Target, an XRE family transcriptional regulator from Shewanella: MQPSELLDLIRAAYGLTSDYQVMKKFGFSQAGVSNWRVNRSFPNDAILINMAEALDIHLGVLLLHSAIWRQKDPTAKAALESILNMLPYCKYPEDEEAEA

Starting nanobody, numbered sequentially along the chain: QVQLVESGGGLVQAGGSLRLSCAASGSVSYIDVFGWYRQAPGKQRELVAAINSTYNFYYADSVKGRFTISRGNAKNTVYLQMNSLSVEDTAVYYCAATSERVSGSGLANAPYDYWGQGTQVTVSS

In silico complex, binder last:
């Protein structure tokens, strides 16, 4: 996942037509949003916590995408990607009472 | 059991933008993959974009950088934002979905169980 794709997910989820509207709605800095749009940086953990809640995405999924994006070594990057690709075949930690 | 309903198709000039929506309804408990297919006149249906529950993405090379797939919050809705449209994008666009879990590497060949009726997109020069 590229940071610009994460911006696009937010815009789609909230019907926003510009990155400026994302800045206003979530209180993100202009410098941060500009760097994400051009894929120069990935949102930090505090911002990812906010984004996960806003998008109704498991925070661990976004944190894993962040770790993969920051990884420069191809072997280490592929190892992390393999974990992400395994998640659809696993149950997330869920309330055990849902099975009763 | 699951019904997919597309909207947002229509006529647009080349260079323009269009946003497709697809909502899943009925006995919807879990959808892992949403996909957008298109079929141009005289051509075979092709996968344009797909997204899974862990936010892995697939895009056909012909649409990369112009189209963006996304999912709505907890409403089993998928969107396709189409920018910089050209006449080659003219087709019937279909929403597809599956409850089968699919990894990111499997998105190009996901086993879609549910299909929408299609919405016409026409790009004029």
């Amino acid at each position: 996942m590229q940071p610009s794709e994460l911006l696009d997910l937010i815009r789609a989820a909230y019907g926003l037509t510009s990155d400026y509207q994302v800045m206003k709605k979530f209180g993100f800095s202009q410098a941060g949003v500009s760097n994400w749009r051009v894929n120069r940086s990935f949102p930090n953990d505090a911002i990812l916590i906010n984004m996960a809640e806003a998008l109704d995405i498991h925070l661990g999924v976004l944190l894993l995408h962040s770790a993969i994006w920051r990884q420069k070594d191809p072997t280490a990057k592929a190892a992390l990607e393999s974990i992400l690709n395994m998640l659809p075949y696993c149950k997330y930690p869920e309330d055990e009472e849902a099975e009763a | 059991q699951v019904q997919l309903v597309e909207s947002g198709g229509g006529l647009v000039q080349a260079g323009g933008s269009l946003r497709l929506s697809c909502a899943a309804s009925g006995s919807v408990s879990y959808i892992d993959v949403f996909g957008w297919y298109r079929q141009a006149p005289g051509k075979q249906r092709e996968l344009v974009a797909a997204i899974n529950s862990t936010y892995n993405f697939y895009y056909a090379d012909s649409v990369k950088g112009r189209f963006t797939i996304s999912r709505g919050n907890a409403k089993n809705t998928v969107y396709l934002q189409m920018n910089s449209l050209s006449v080659e994008d003219t087709a019937v666009y279909y929403c597809a979905a599956t409850s089968e879990r699919v990894s990111g590497s499997g998105l190009a060949n996901a086993p879609y169980d549910y299909w929408g009726q299609g919405t016409q997109v026409t790009v004029s020069s």

All structures and outcomes below are computed predictions, and none has been measured experimentally.

## Step 1: Asp32Phe + Thr54Val

Binder Asp32, in CDR1, grazes target Pro88. Binder Thr54, in CDR2, rests against target Val61, Leu87 and Pro88, and its backbone hydrogen-bonds to target His65. Together, the changes are predicted to make the nanobody bind worse. The variant has no reliable pose, so the cause is unclear, and the starting design remains the running best.

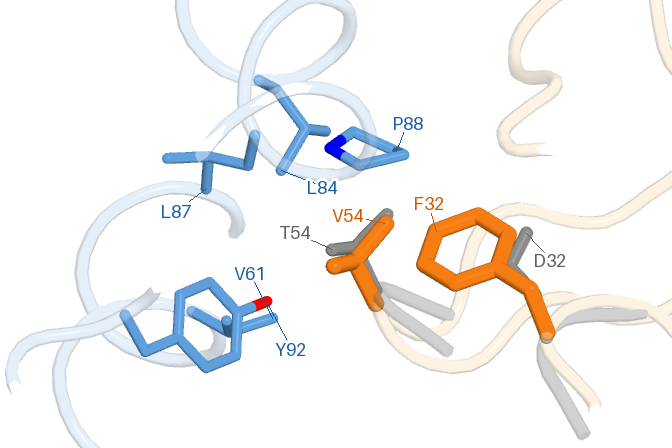
Asp32Phe + Thr54Val overlaid on the earlier pose near target Val61, Leu87 and Pro88, with old side chains gray, new ones orange and target residues blue. Each close-up shows one of several predicted models, with close polar atoms joined by dashes; the description keeps to bonds found in a majority of the models.

## Step 2: Tyr55Arg + Ser105Val

Binder Tyr55, in CDR2, lies against target Met1, Leu9 and Ile57, while Ser105, in CDR3, brushes target Asn85. The variant is modelled as a compromised binder and is dropped. It cannot be placed confidently. A charge may suit that nonpolar patch poorly, though the two changes are not separated.

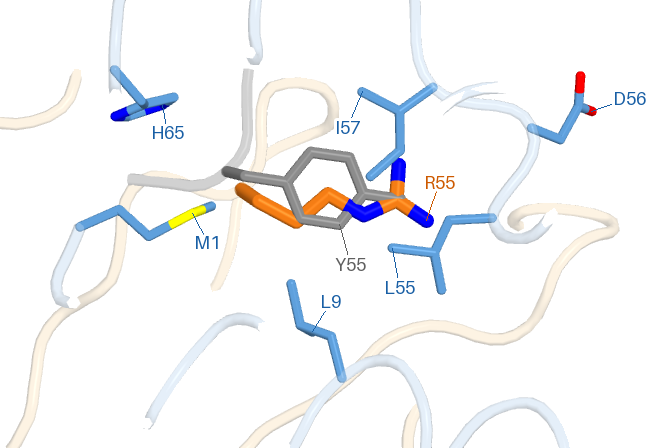
Tyr55Arg overlaid on the earlier pose near target Met1, Leu9 and Ile57.

## Step 3: Thr54Trp

Tryptophan replaces the binder threonine beside target Val61, Leu87 and Pro88. Predicted affinity is compromised, so threonine stays. No dependable pose emerges, plausibly because the indole is too bulky for this site.

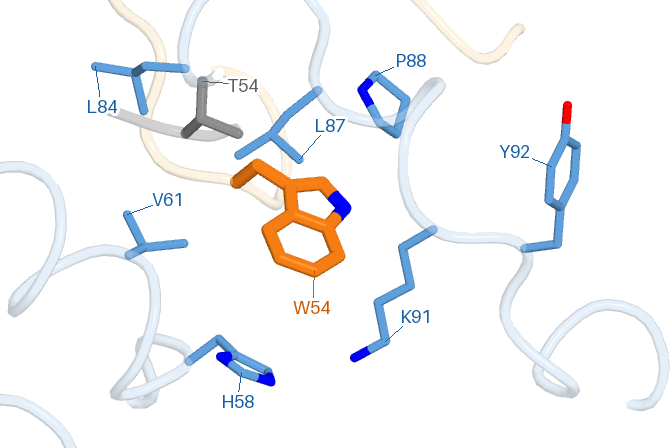
Thr54Trp among target Val61, Leu84, Leu87 and Pro88.

## Step 4: Tyr55Asp + Phe57Asn

Both CDR2 rings touch target Met1 and Leu9, with Tyr55 also reaching target Ile57 and Phe57 target Glu5. The pair seems to diminish computed affinity and is discarded. The pose is uncertain, but short polar side chains probably cover this hydrophobic surface poorly.

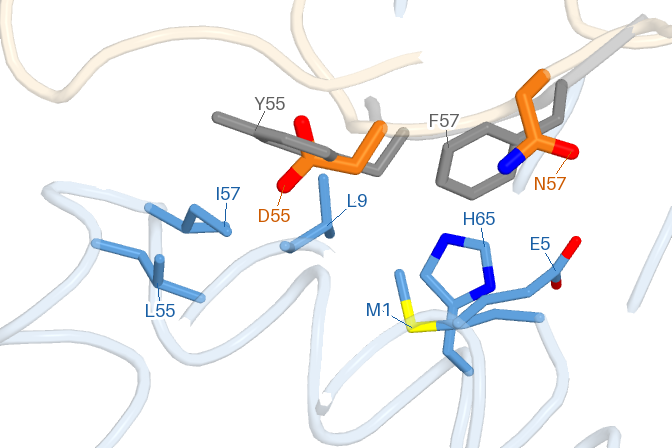
Tyr55Asp + Phe57Asn overlaid on the earlier pose near target Met1, Glu5, Leu9 and Ile57.

## Step 5: Asn52Met + Ser103Leu

Binder Asn52, in CDR2, skims target Pro88, and Ser103, in CDR3, sits against target Asn85 and Tyr89. The changes are expected to weaken binding and are not kept. There is no trustworthy pose to explain why.

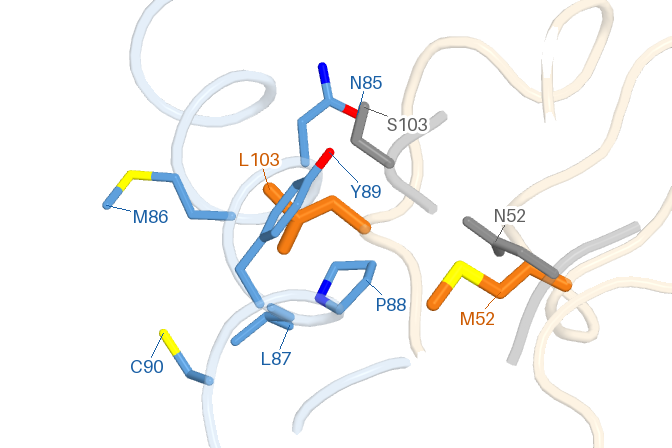
Asn52Met + Ser103Leu overlaid on the earlier pose near target Asn85, Pro88 and Tyr89.

## Step 6: Ser105Pro

Binder Ser105 only just reaches target Asn85. The variant is modelled as equivalent to the running best and is not adopted. Proline keeps that faint contact. Binder Thr54 gains contact with target Leu84, while binder Arg101 loses its hydrogen bond to the target Pro88 backbone, and these effects may cancel.

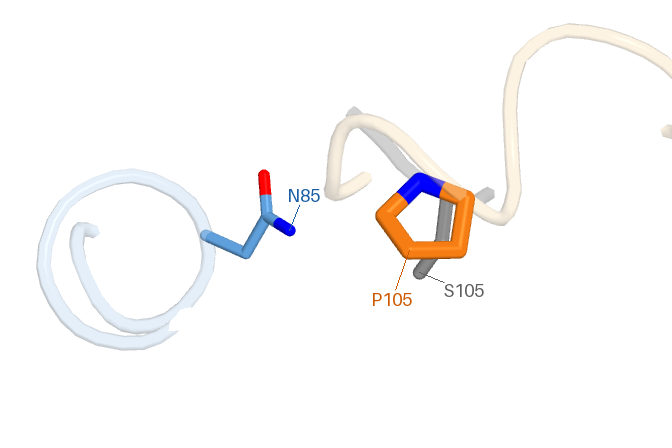
Ser105Pro beside target Asn85.

## Step 7: Thr54Val + Arg101Lys

Binder Thr54 touches target Val61, His65, Leu87 and Pro88. Arg101, in CDR3, hydrogen-bonds to the backbone of target Pro88 and Cys90. Predicted affinity is improved, and the variant becomes the running best.

The pose shifts. Binder Val54 meets target Leu84 and Leu87 and keeps the backbone bond to His65. Binder Lys101 lies along target Met86 and Tyr89 and bonds to the Leu87 backbone, while binder Gly104 loses its bond to target Asn85. Replacing threonine's hydroxyl with a methyl plausibly suits the leucines. However, valine also appears in the weaker pair of step 1, so it cannot take the credit alone.

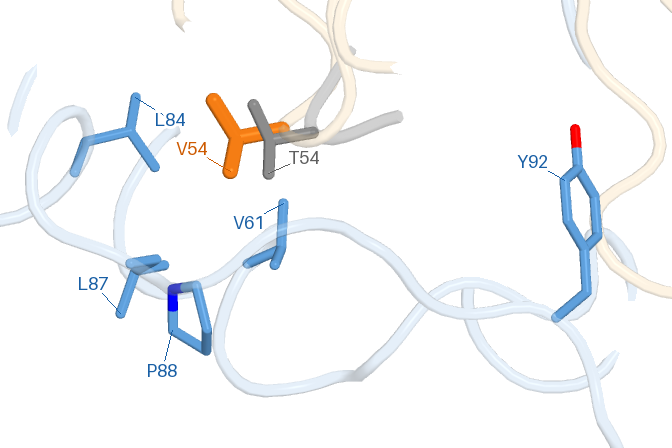
Thr54Val among target Val61, Leu84, Leu87 and Pro88.

## Step 8: Phe57Thr + Ser103Asn

Binder Phe57 covers target Met1, Glu5 and Leu9, and binder Ser103 now only grazes target Asn85. The pair seems to diminish predicted affinity sharply and is dropped. No reliable pose results. Threonine may offer too little nonpolar surface, though the asparagine could also contribute.

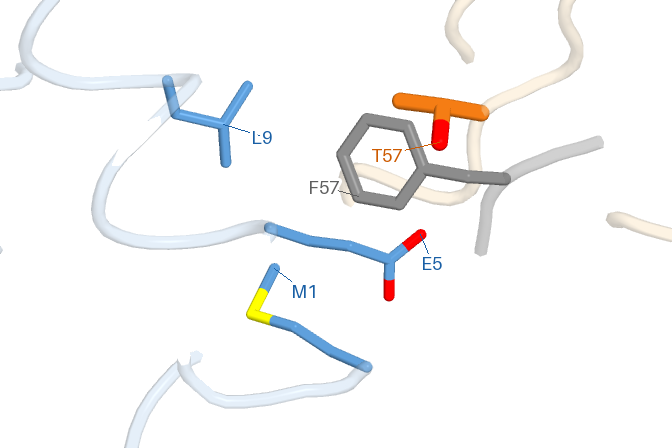
Phe57Thr beside target Met1, Glu5 and Leu9.

## Step 9: Gly26Tyr

Binder Gly26, in CDR1, has no lasting contact with the target. With tyrosine, the nanobody is predicted to bind about as well, and glycine stays. The ring finds no stable partner either, suggesting that this position lies outside the interface.

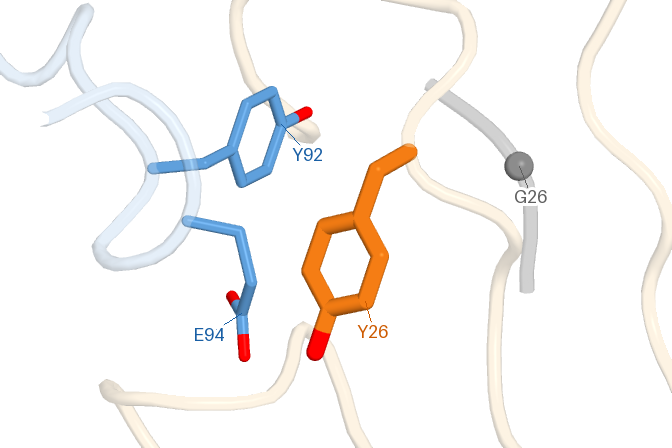
Gly26Tyr with target Tyr92 and Glu94.

## Step 10: Tyr59Glu

Binder Tyr59, in CDR2, lightly touches target Glu5. The variant is modelled as a severely compromised binder and is rejected. Its placement is unresolved. Repulsion between the glutamates is one possible cause, and loss of the ring's support for the loop is another.

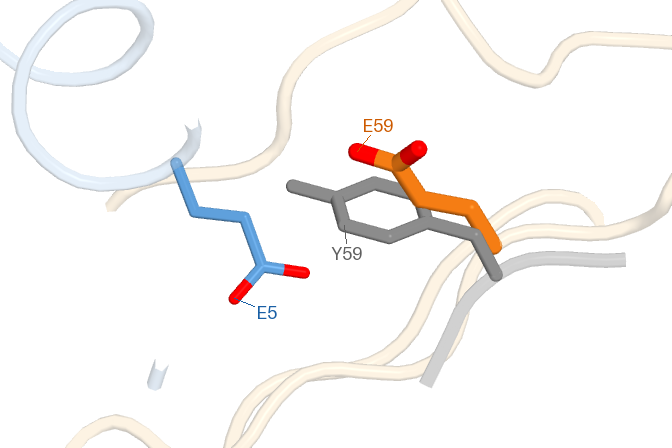
Tyr59Glu beside target Glu5.

## Step 11: Ser29Arg + Phe57Leu

Binder Ser29, in CDR1, brushes target Tyr89 and Cys90, while binder Phe57 rests on target Met1, Glu5 and Leu9. Computed affinity is improved, and both changes are carried forward. Binder Arg29 makes no persistent contact, and binder Leu57 retains only target Glu5. These sparser contacts do not explain the gain, and neither change is tested alone.

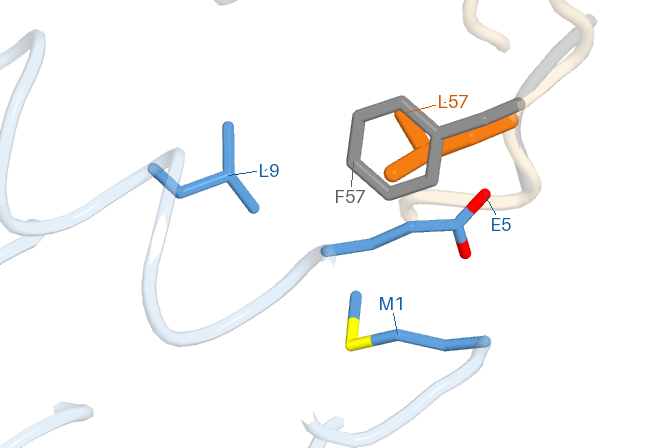
Phe57Leu beside target Met1, Glu5 and Leu9.

## Step 12: Tyr55Phe + Leu57Tyr

Binder Tyr55 now leans on target Ile57, with a backbone hydrogen bond to target His65, and binder Leu57 touches target Glu5. The pair seems to diminish modelled affinity greatly and is set aside. Without a dependable pose, the lost hydroxyl at binder position 55 cannot be told apart from the added bulk and polarity at 57.

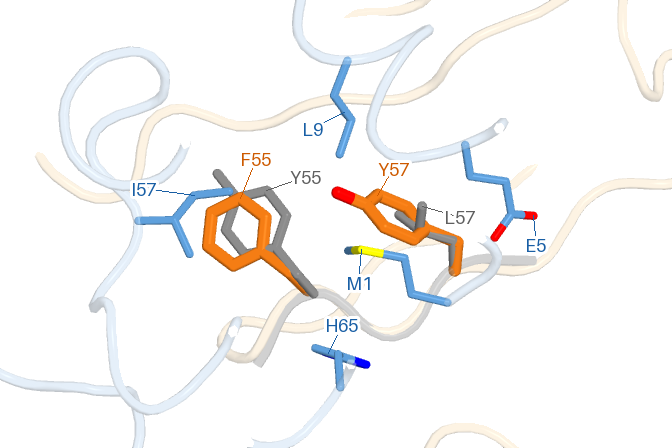
Tyr55Phe + Leu57Tyr overlaid on the earlier pose near target Glu5, Ile57 and His65.

## Step 13: Tyr55Leu

Leucine replaces the binder tyrosine that contacts target Ile57 and His65. The change is predicted to make the nanobody bind better and joins the running best.

Binder Leu55 nestles against target Met1 and Ile57, and the pose moves. Framework Arg19 gains a hydrogen bond to the target Ala13 backbone and contact with Gly15, and binder Val54 reaches target Val61. Binder Ser53 leaves target Tyr89, and binder Leu57 trades target Glu5 for Leu9. A smaller hydrophobic side chain may let the whole binding face settle more favorably.

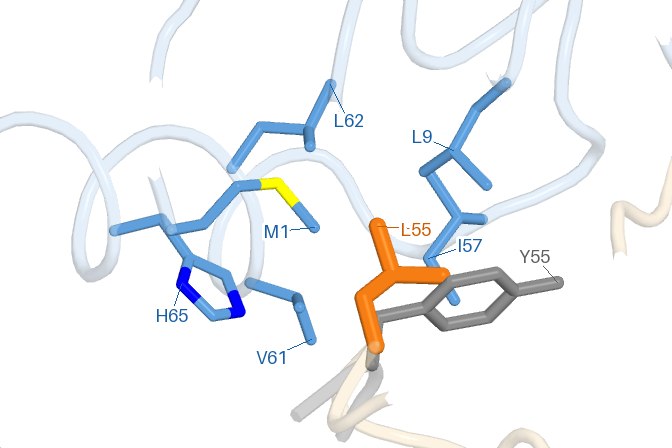
Tyr55Leu among target Met1, Leu9, Ile57 and Val61.

## Step 14: Tyr30Val + Leu55Gly

Binder Tyr30, in CDR1, skims target Tyr89, and binder Leu55 contacts target Met1 and Ile57. The variant behaves as a much weaker binder in the model and is dropped. No clear pose emerges. Glycine probably empties the hydrophobic site and loosens the loop, although valine's share is unknown.

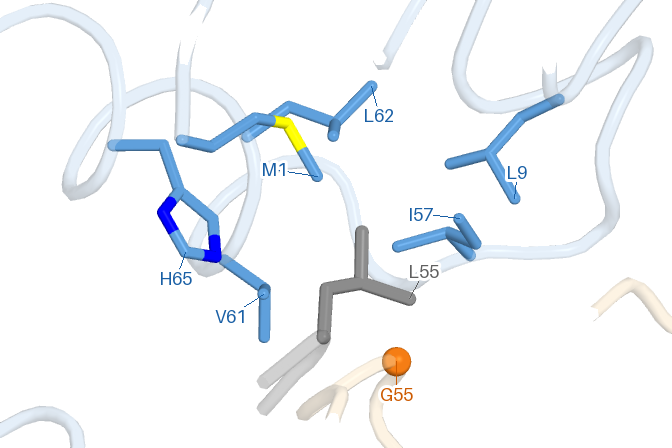
Leu55Gly among target Met1, Leu9, Ile57 and Val61.

## Step 15: Leu55Lys + Leu57Asn

Binder Leu55 sits against target Met1 and Ile57, and binder Leu57 against target Leu9. Predicted affinity is heavily compromised, so both leucines stay. The variant cannot be placed reliably. As in step 4, charged and polar groups likely shed water at a cost that this nonpolar patch cannot repay.

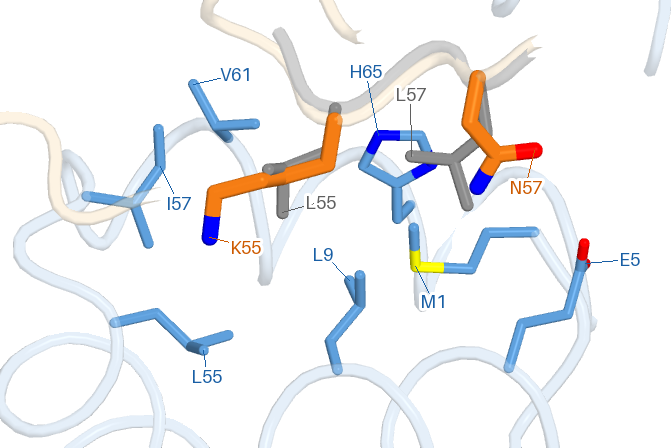
Leu55Lys + Leu57Asn overlaid on the earlier pose near target Met1, Leu9 and Ile57.

## Step 16: Asn56Glu

Binder Asn56, in CDR2, hydrogen-bonds to target Asn85. The change seems to diminish predicted affinity and is not kept. Glutamate instead rests against target Leu84, and binder Lys101 loses its bond to the target Leu87 backbone. The neutral amide, which both donates and accepts hydrogen bonds, probably fits here better than a carboxylate.

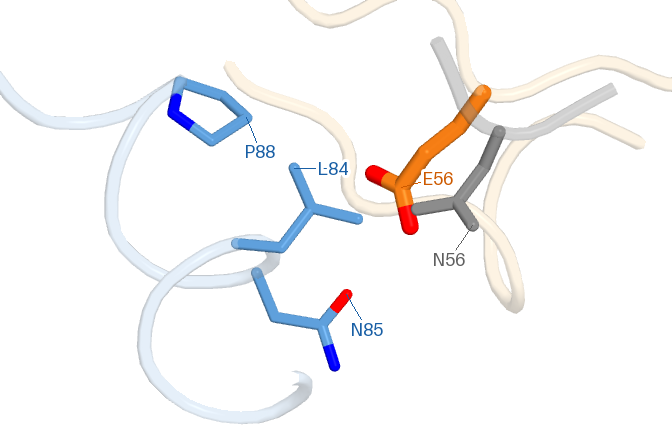
Asn56Glu beside target Leu84, Asn85 and Pro88.

## The overall best and what the target wants

The overall best is the design from step 13: QVQLVESGGGLVQAGGSLRLSCAASGSVRYIDVFGWYRQAPGKQRELVAAINSVLNLYYADSVKGRFTISRGNAKNTVYLQMNSLSVEDTAVYYCAATSEKVSGSGLANAPYDYWGQGTQVTVSS

It carries Ser29Arg + Thr54Val + Tyr55Leu + Phe57Leu + Arg101Lys. It is predicted to bind far better than the start, with moderate confidence in the modelled interface.

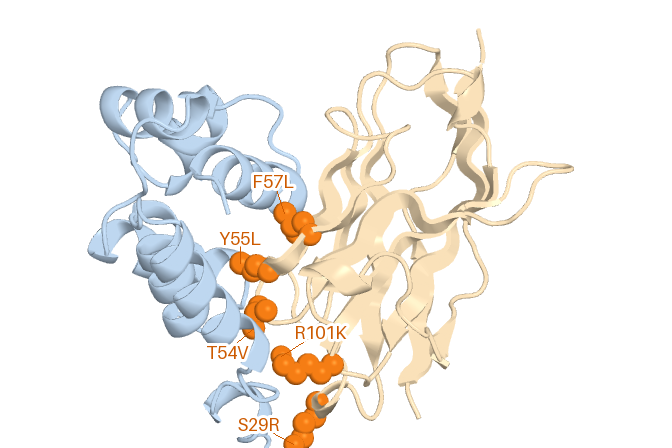
The final complex, with the target pale blue, the binder pale orange and side chains that differ from the start as orange spheres.

The predictions favor modestly sized aliphatic side chains in CDR2: Val54 against target Val61, Leu84 and Leu87, Leu55 against target Met1 and Ile57, and Leu57 against target Leu9. Of these, only Leu55 has its benefit isolated. They also favor a neutral amide at binder position 56 for target Asn85, and accommodate binder Lys101 as a hydrogen-bond donor to the target backbone.

The unchanged framework supplies much of the remaining modelled interface. Its Arg19, Ser70, Arg71 and Asn73 hydrogen-bond to the target backbone, and its Lys75 forms a salt bridge with target Asp95.

On the binder, the predictions disfavor tryptophan at 54 and glutamate at 56 or 59. With less certainty, since the evidence comes from paired changes, they also disfavor charge or glycine at 55 and polar side chains at 57.